Shaping a minibinder for a putative stress protein

A surface that mixes charged side chains with nonpolar ones poses a chemical problem: a binder must cover the greasy parts while compensating any polar group it strips of water. The site considered here, on a putative stress protein (general stress protein 26) from Alphaproteobacteria, is such a surface.

Target sequence: MAAPTKETIAEAMRELDICMMTTTGDGGWMVSRPMSNNAQVDWDGDNWFFSRPDTRKMRDIQRDPRVTLDFEGDGTWITIRGEAKVHTDAELMREHWTPDIETWFGGDLDPDKVRLIQVEAVEAEIYGRDEGIVKMS

Starting minibinder, 67 residues: SNETYRIVINYYKYDDGTLFVLMMIYDDEEDPAYMMLVVLDKDGNVLKKSGAYADLLEAIAKEIAAQ

All structures and effects on binding described here come from computation, not from experiment.

1. Binder Leu37, on strand 3, is swapped to Tyr. The starting design has no reliable docked position, so the leucine has no assignable partners. The variant scores below the start. It also fails to dock reliably, leaving no contacts to explain the drop.

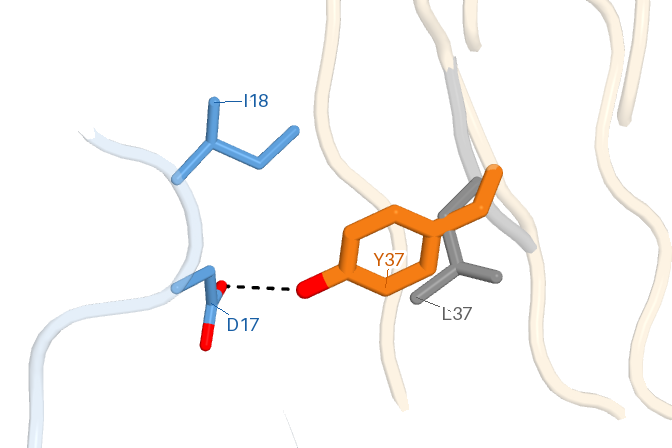
Leu37 to Tyr near target Asp17 and Ile18, with the old binder overlaid on the new pose, the old side chain gray, the new one orange and target residues blue. In every panel, a dashed line is a polar contact in that particular model; only those that persist from model to model count as bonds in the text.

2. Strand 1 of the start takes two swaps, Asn10 to Trp and Tyr12 to Leu, again at residues without defined contacts. The pair is expected to reduce affinity. Placement stays uncertain, so no structural reason can be given, and the start remains the current lead.

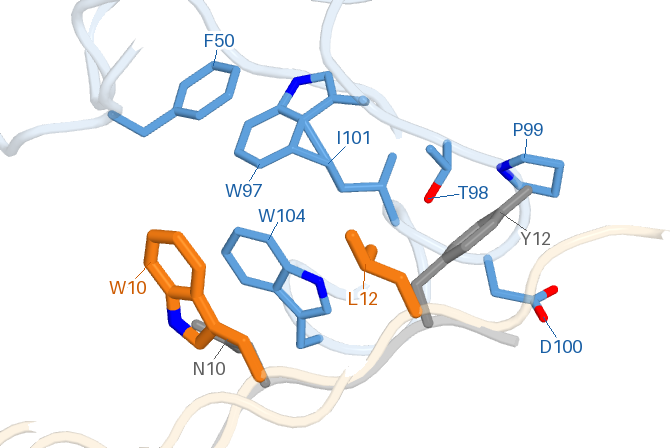
Asn10 to Trp and Tyr12 to Leu near target Trp97, Pro99, Asp100 and Trp104, with the old binder overlaid on the new pose.

3. Tyr12 to Arg is paired with Leu22 to Val on strand 2, and neither old residue has known partners. This design scores far above the start and becomes the current lead. It now docks convincingly: Arg12 rests against target Pro99 and forms a salt bridge with Glu102, while Val22 meets target Thr103 and Trp104. Removing a ring and shortening a nonpolar side chain may let the sheet settle onto this helix, but neither swap can be credited alone.

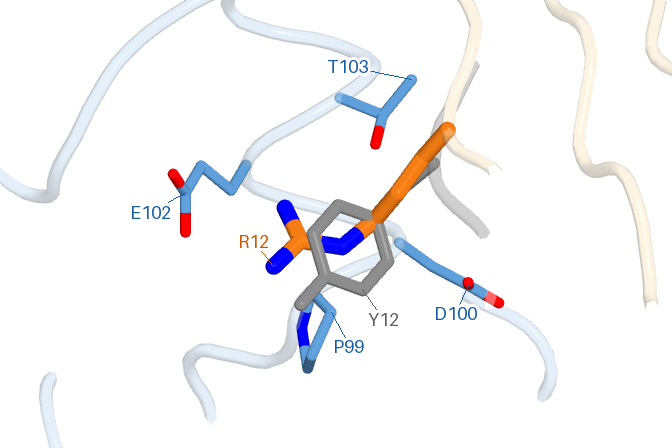
Tyr12 to Arg beside target Pro99, Asp100, Glu102 and Thr103.

4. The swaps are Tyr14 to Arg on strand 1 and Phe20 to Ser on strand 2. Tyr14 leans on target Pro99 and hydrogen-bonds to the backbone and side chain of Asp100; Phe20 covers target Asp100, Thr103 and Trp104. The modelled interaction gets much weaker. Arg14 forms a salt bridge with Asp100, which Ser20 only grazes. An ion pair apparently cannot replace the packing and hydrogen bonds of these aromatic residues.

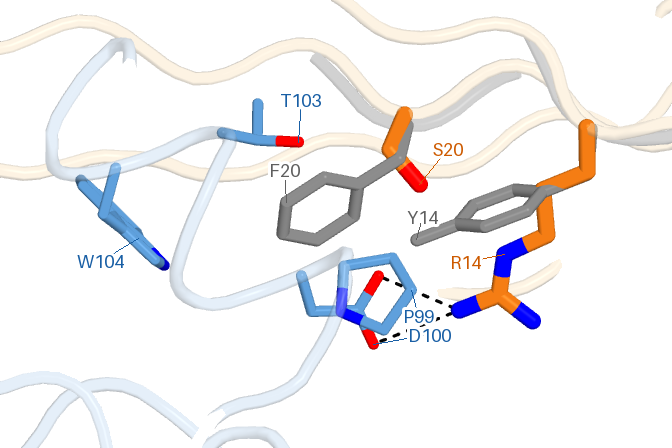
Tyr14 to Arg and Phe20 to Ser with target Pro99, Asp100, Thr103 and Trp104.

5. Arg12 to Ile accompanies Ser50 to Leu. Arg12 contacts target Pro99 and Glu102, and Ser50, on strand 4, hydrogen-bonds to the backbone of target Ile18. The variant scores far below the current lead and no longer has a dependable placement. Both swaps exchange a polar group for hydrocarbon, a plausible cause, though their shares are unknown.

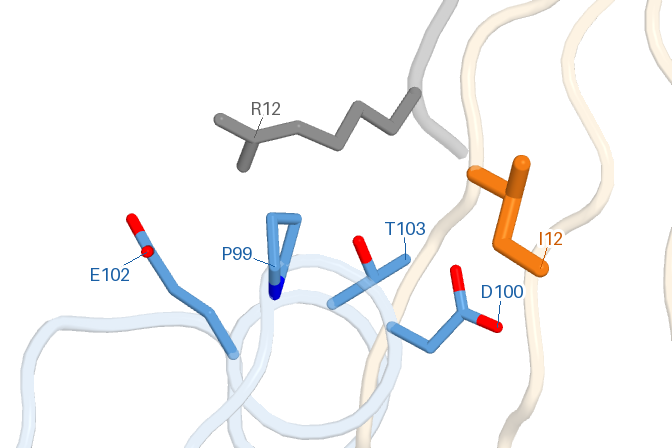
Arg12 to Ile near target Pro99 and Glu102, with the variant overlaid on the earlier design's pose.

6. This trial combines Tyr14 to Phe, at the residue bonded to target Asp100, with Met36 to Phe, at a strand 3 residue that just brushes target Ile18 and Trp104. The combination is expected to reduce affinity sharply. Phe14 keeps the contact with target Pro99 but cannot make the hydrogen bonds, and Phe36 stays marginal. Binder Lys48 gains a salt bridge to target Asp17, while binder Asp31 and Ser50 lose target Thr55 and Ile18, respectively. The missing hydroxyl is a likely cause, though the bulkier Phe36 could also shift the fit.

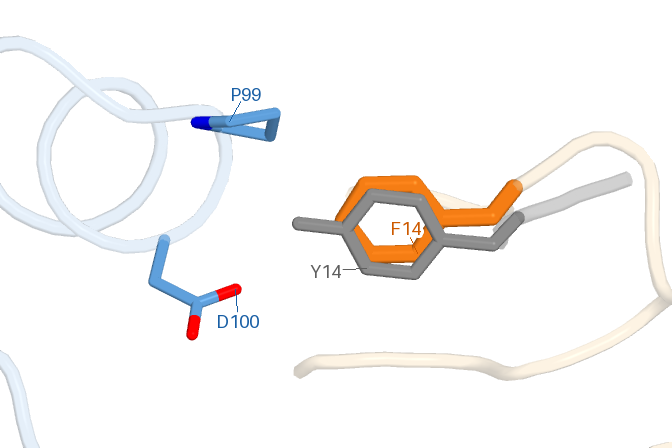
Tyr14 to Phe beside target Pro99 and Asp100.

7. Ser50 to Val is made alone, at the binder's link to the backbone of target Ile18. The result scores far below the current lead. Val50 lies against target Asp17 instead. Binder Asn10 and Phe20 pick up contacts, but Tyr14 loses its bonds to target Asp100 and Arg12 leaves target Pro99. The serine hydroxyl probably helps align the whole sheet.

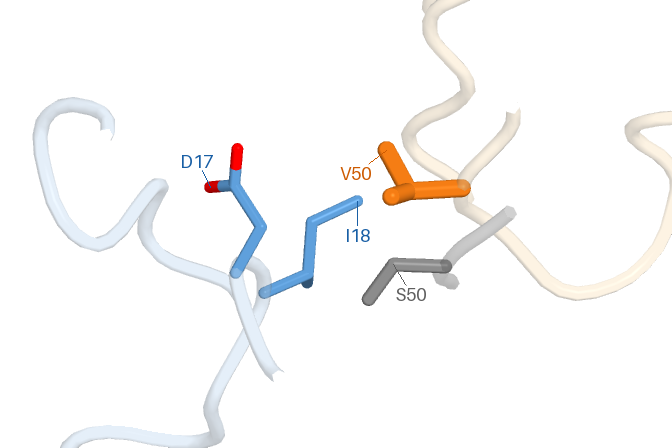
Ser50 to Val beside target Asp17 and Ile18.

8. Glu30 to Pro changes a binder loop residue that skims target Asp54, Thr55, Arg56 and Arg59. The modelled interaction gets stronger, and the swap joins the current lead. Pro30 only lightly touches Asp54 and Thr55, and binder Met35 loses target Ile18, so contacts do not explain the gain. Proline restricts the backbone and may steady the loop.

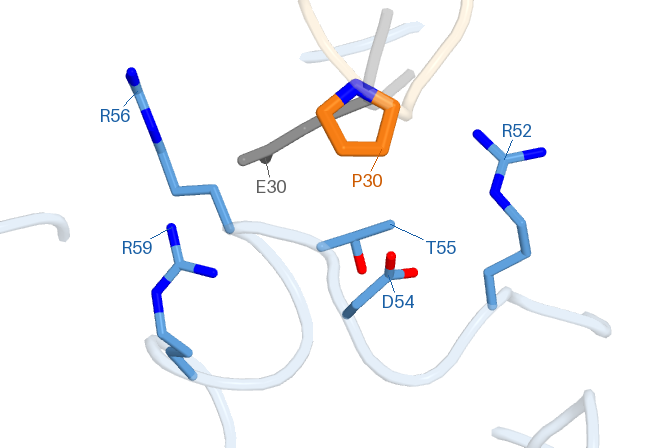
Glu30 to Pro near target Asp54, Thr55, Arg56 and Arg59.

9. Arg12 to Lys comes with Phe20 to Tyr. Arg12 now contacts target Pro99, Glu102 and Thr103, while Phe20 spans target Asp100, Thr103 and Trp104. Together the swaps are expected to reduce affinity greatly. Lys12 merely grazes Thr103, Tyr20 no longer covers Trp104, and binder Tyr14 loses its bond to the Asp100 backbone. Lysine's shorter reach, the added hydroxyl, or both may disturb the fit.

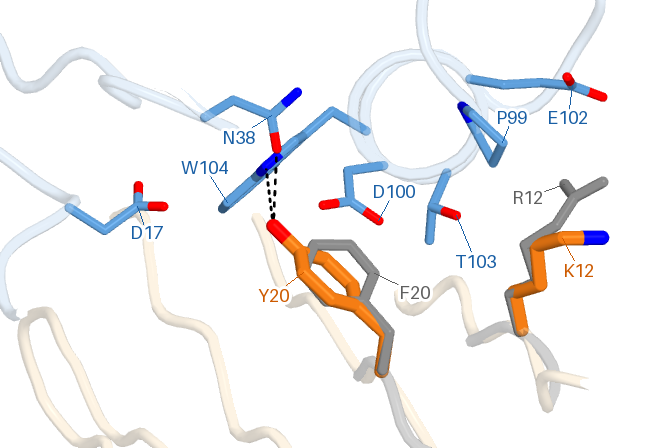
Arg12 to Lys and Phe20 to Tyr with target Pro99, Asp100, Glu102, Thr103 and Trp104.

10. Arg12 to Leu is tried with Lys48 to His. Arg12 has the same partners, and Lys48, on strand 4, hydrogen-bonds to the backbone of target Arg14. The modelled interaction becomes far weaker. Leu12 touches target Glu102 and Thr103 without an ion pair, and His48 scarcely reaches target Asp17 and Ala39. Binder Tyr14 also loses its bonds to target Asp100, and Phe20 leaves target Trp104, suggesting a shift that either swap could cause.

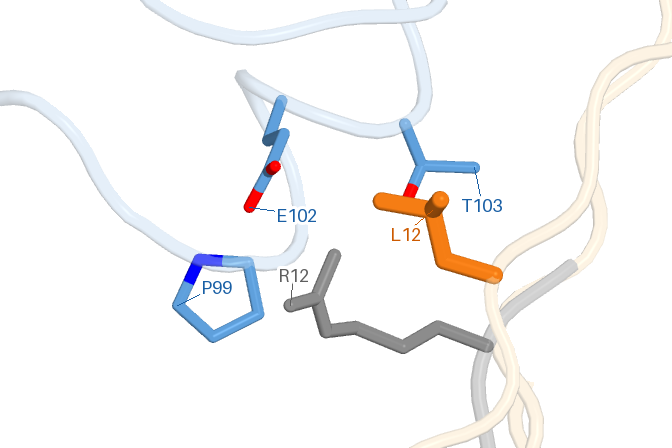
Arg12 to Leu beside target Pro99, Glu102 and Thr103.

11. Binder Met35 to Leu alters a strand 3 residue nestled against the target's Pro34, Met35, Ser36 and Trp104. The variant scores below the current lead. Leucine keeps most of these partners, trading Ser36 for target Ile18. Its branched shape probably follows this surface less well than flexible methionine.

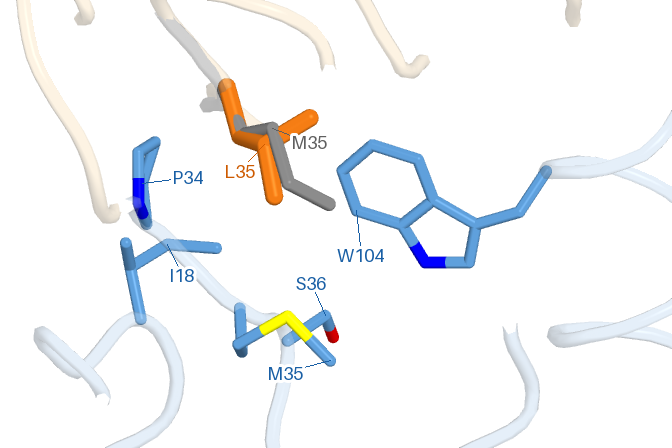
Binder Met35 to Leu among target Ile18, Pro34, Met35, Ser36 and Trp104.

12. Binder Met35 to Val starts from those same contacts. Here the modelled interaction gets much weaker. Valine reaches target Ile18, Pro34 and Trp104 but misses target Met35 and Ser36, and binder Ser50 loses its hydrogen bond. The order of methionine, leucine, then valine suggests that reach matters as well as hydrophobicity.

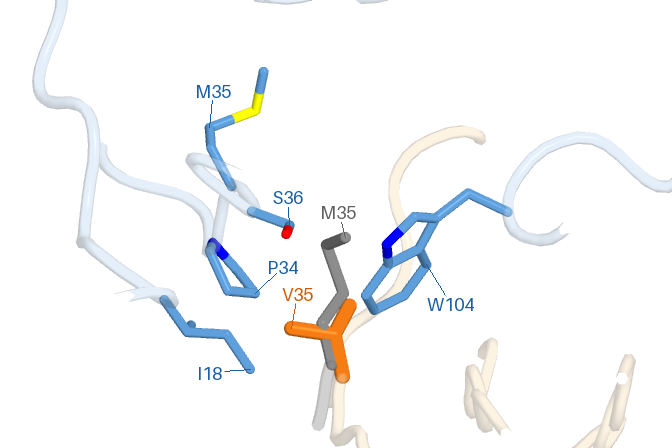
Binder Met35 to Val among target Ile18, Pro34, Met35, Ser36 and Trp104.

13. Pro32 to Val replaces a binder loop residue in faint contact with target Pro34. This design scores far below the current lead. Valine sits more closely against Pro34, yet binder Asp31 loses target Thr55. The proline may matter more for loop shape than for direct contact.

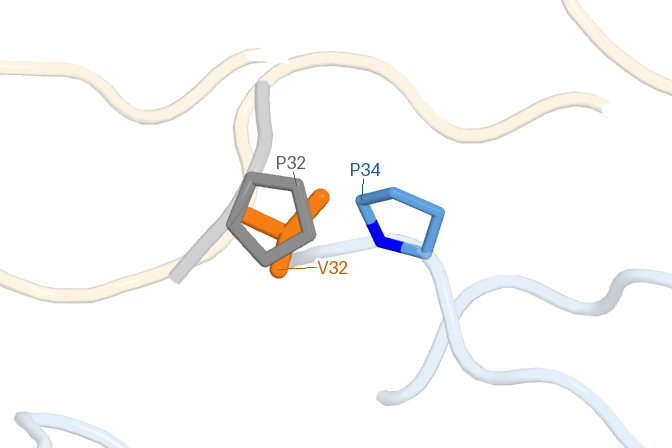
Pro32 to Val beside target Pro34.

14. Met24 to Gln on strand 2 is combined with Val39 to Arg on strand 3. Met24 lies against target Trp104, whereas Val39 has no consistent partner. The pair is expected to enhance affinity, and both swaps enter the current lead. Gln24 still touches Trp104 and adds a hydrogen bond to its backbone, Arg39 forms a salt bridge with target Asp100, and binder Lys48 gains a bond to the backbone of target Leu16. Adding polar links while retaining packing likely helps, though neither swap is tested alone.

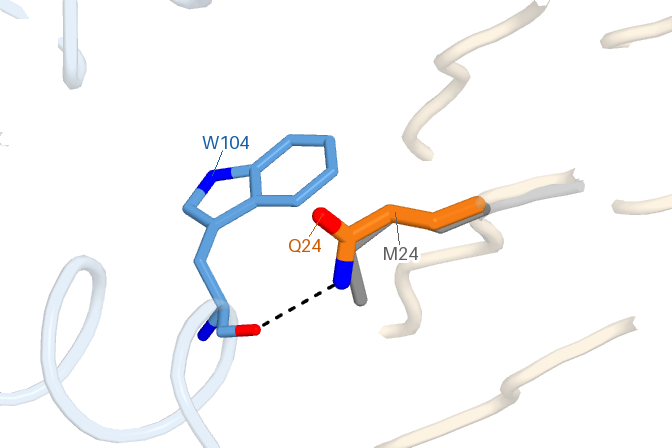
Met24 to Gln beside target Trp104.

15. Arg12 to Ser shortens the side chain that contacts target Pro99, Glu102 and Thr103. The variant scores about level with the current lead, which is retained. Ser12 hydrogen-bonds to Thr103, perhaps offsetting the lost contacts. In this background, the salt bridge to Glu102 appears dispensable.

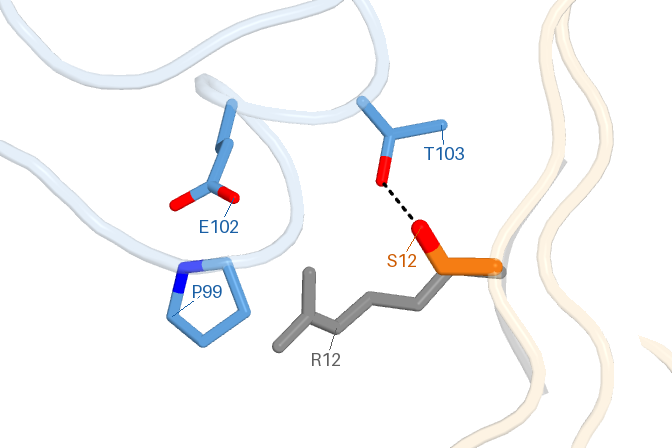
Arg12 to Ser beside target Pro99, Glu102 and Thr103.

16. Asn10 to Arg is paired with Arg12 to Asn. Asn10 touches target Thr103 and bonds to its backbone, and Arg12 has the partners just described. The modelled interaction is essentially unchanged, and neither swap is kept. Arg10 lies along target Thr103 and Gly106 and bonds to the Trp104 backbone, while Asn12 only brushes target Pro99 and Thr103. Gains at one position may balance losses at the other.

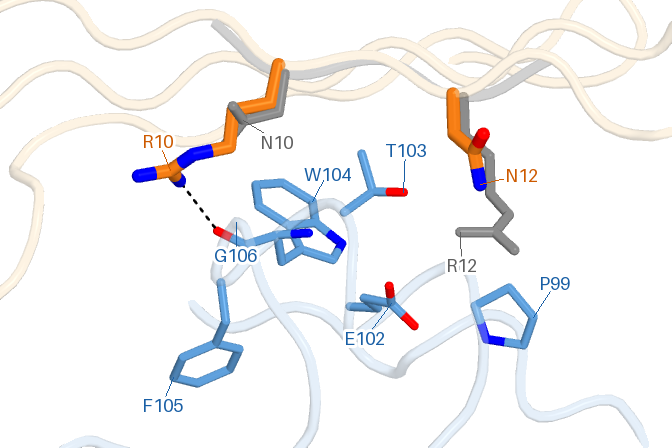
Asn10 to Arg and Arg12 to Asn with target Pro99, Glu102, Thr103, Trp104 and Gly106.

The best design overall comes from trial 14 and carries Tyr12 to Arg, Leu22 to Val, Met24 to Gln, Glu30 to Pro and Val39 to Arg. It scores far above the start, with a confidently predicted interface.

Final sequence: SNETYRIVINYRKYDDGTLFVVMQIYDDEPDPAYMMLVRLDKDGNVLKKSGAYADLLEAIAKEIAAQ

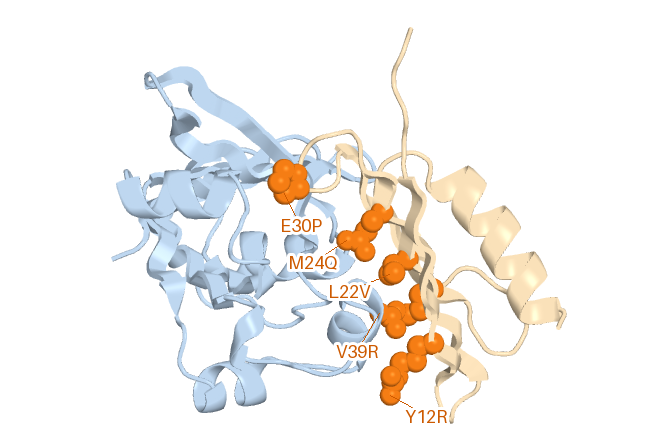
The final complex, with the target pale blue, the binder pale orange and side chains that differ from the start as orange spheres.

The predictions favor a binder sheet that covers the target's nonpolar patches and borders them with polar links. Binder Phe20 and Val22 supply an aromatic ring and a compact hydrophobe against target Thr103 and Trp104. Long, flexible Met35 reaches the target strand around Pro34, and Leu37 sits against target Ile18 and Trp104.

Around this core, the favored binder residues are Tyr14 and Arg39, offering a hydroxyl and a positive charge to target Asp100, and Asn10, Gln24, Lys48 and Ser50, which hydrogen-bond to target backbone. Binder position 12 accepts Arg or Ser in the final background, or Asn alongside Arg10. In the binder loop, prolines are preferred at 30 and 32, with Glu29 pairing with target Arg56, and Asp31 with target Arg33 and Lys57.

The models argue against shorter, branched residues at binder position 35, nonpolar ones at 50, valine at 32 and, less certainly, tyrosine at 37. Replacing Tyr14, Phe20 or Lys48 also looks costly, although that evidence comes only from paired swaps.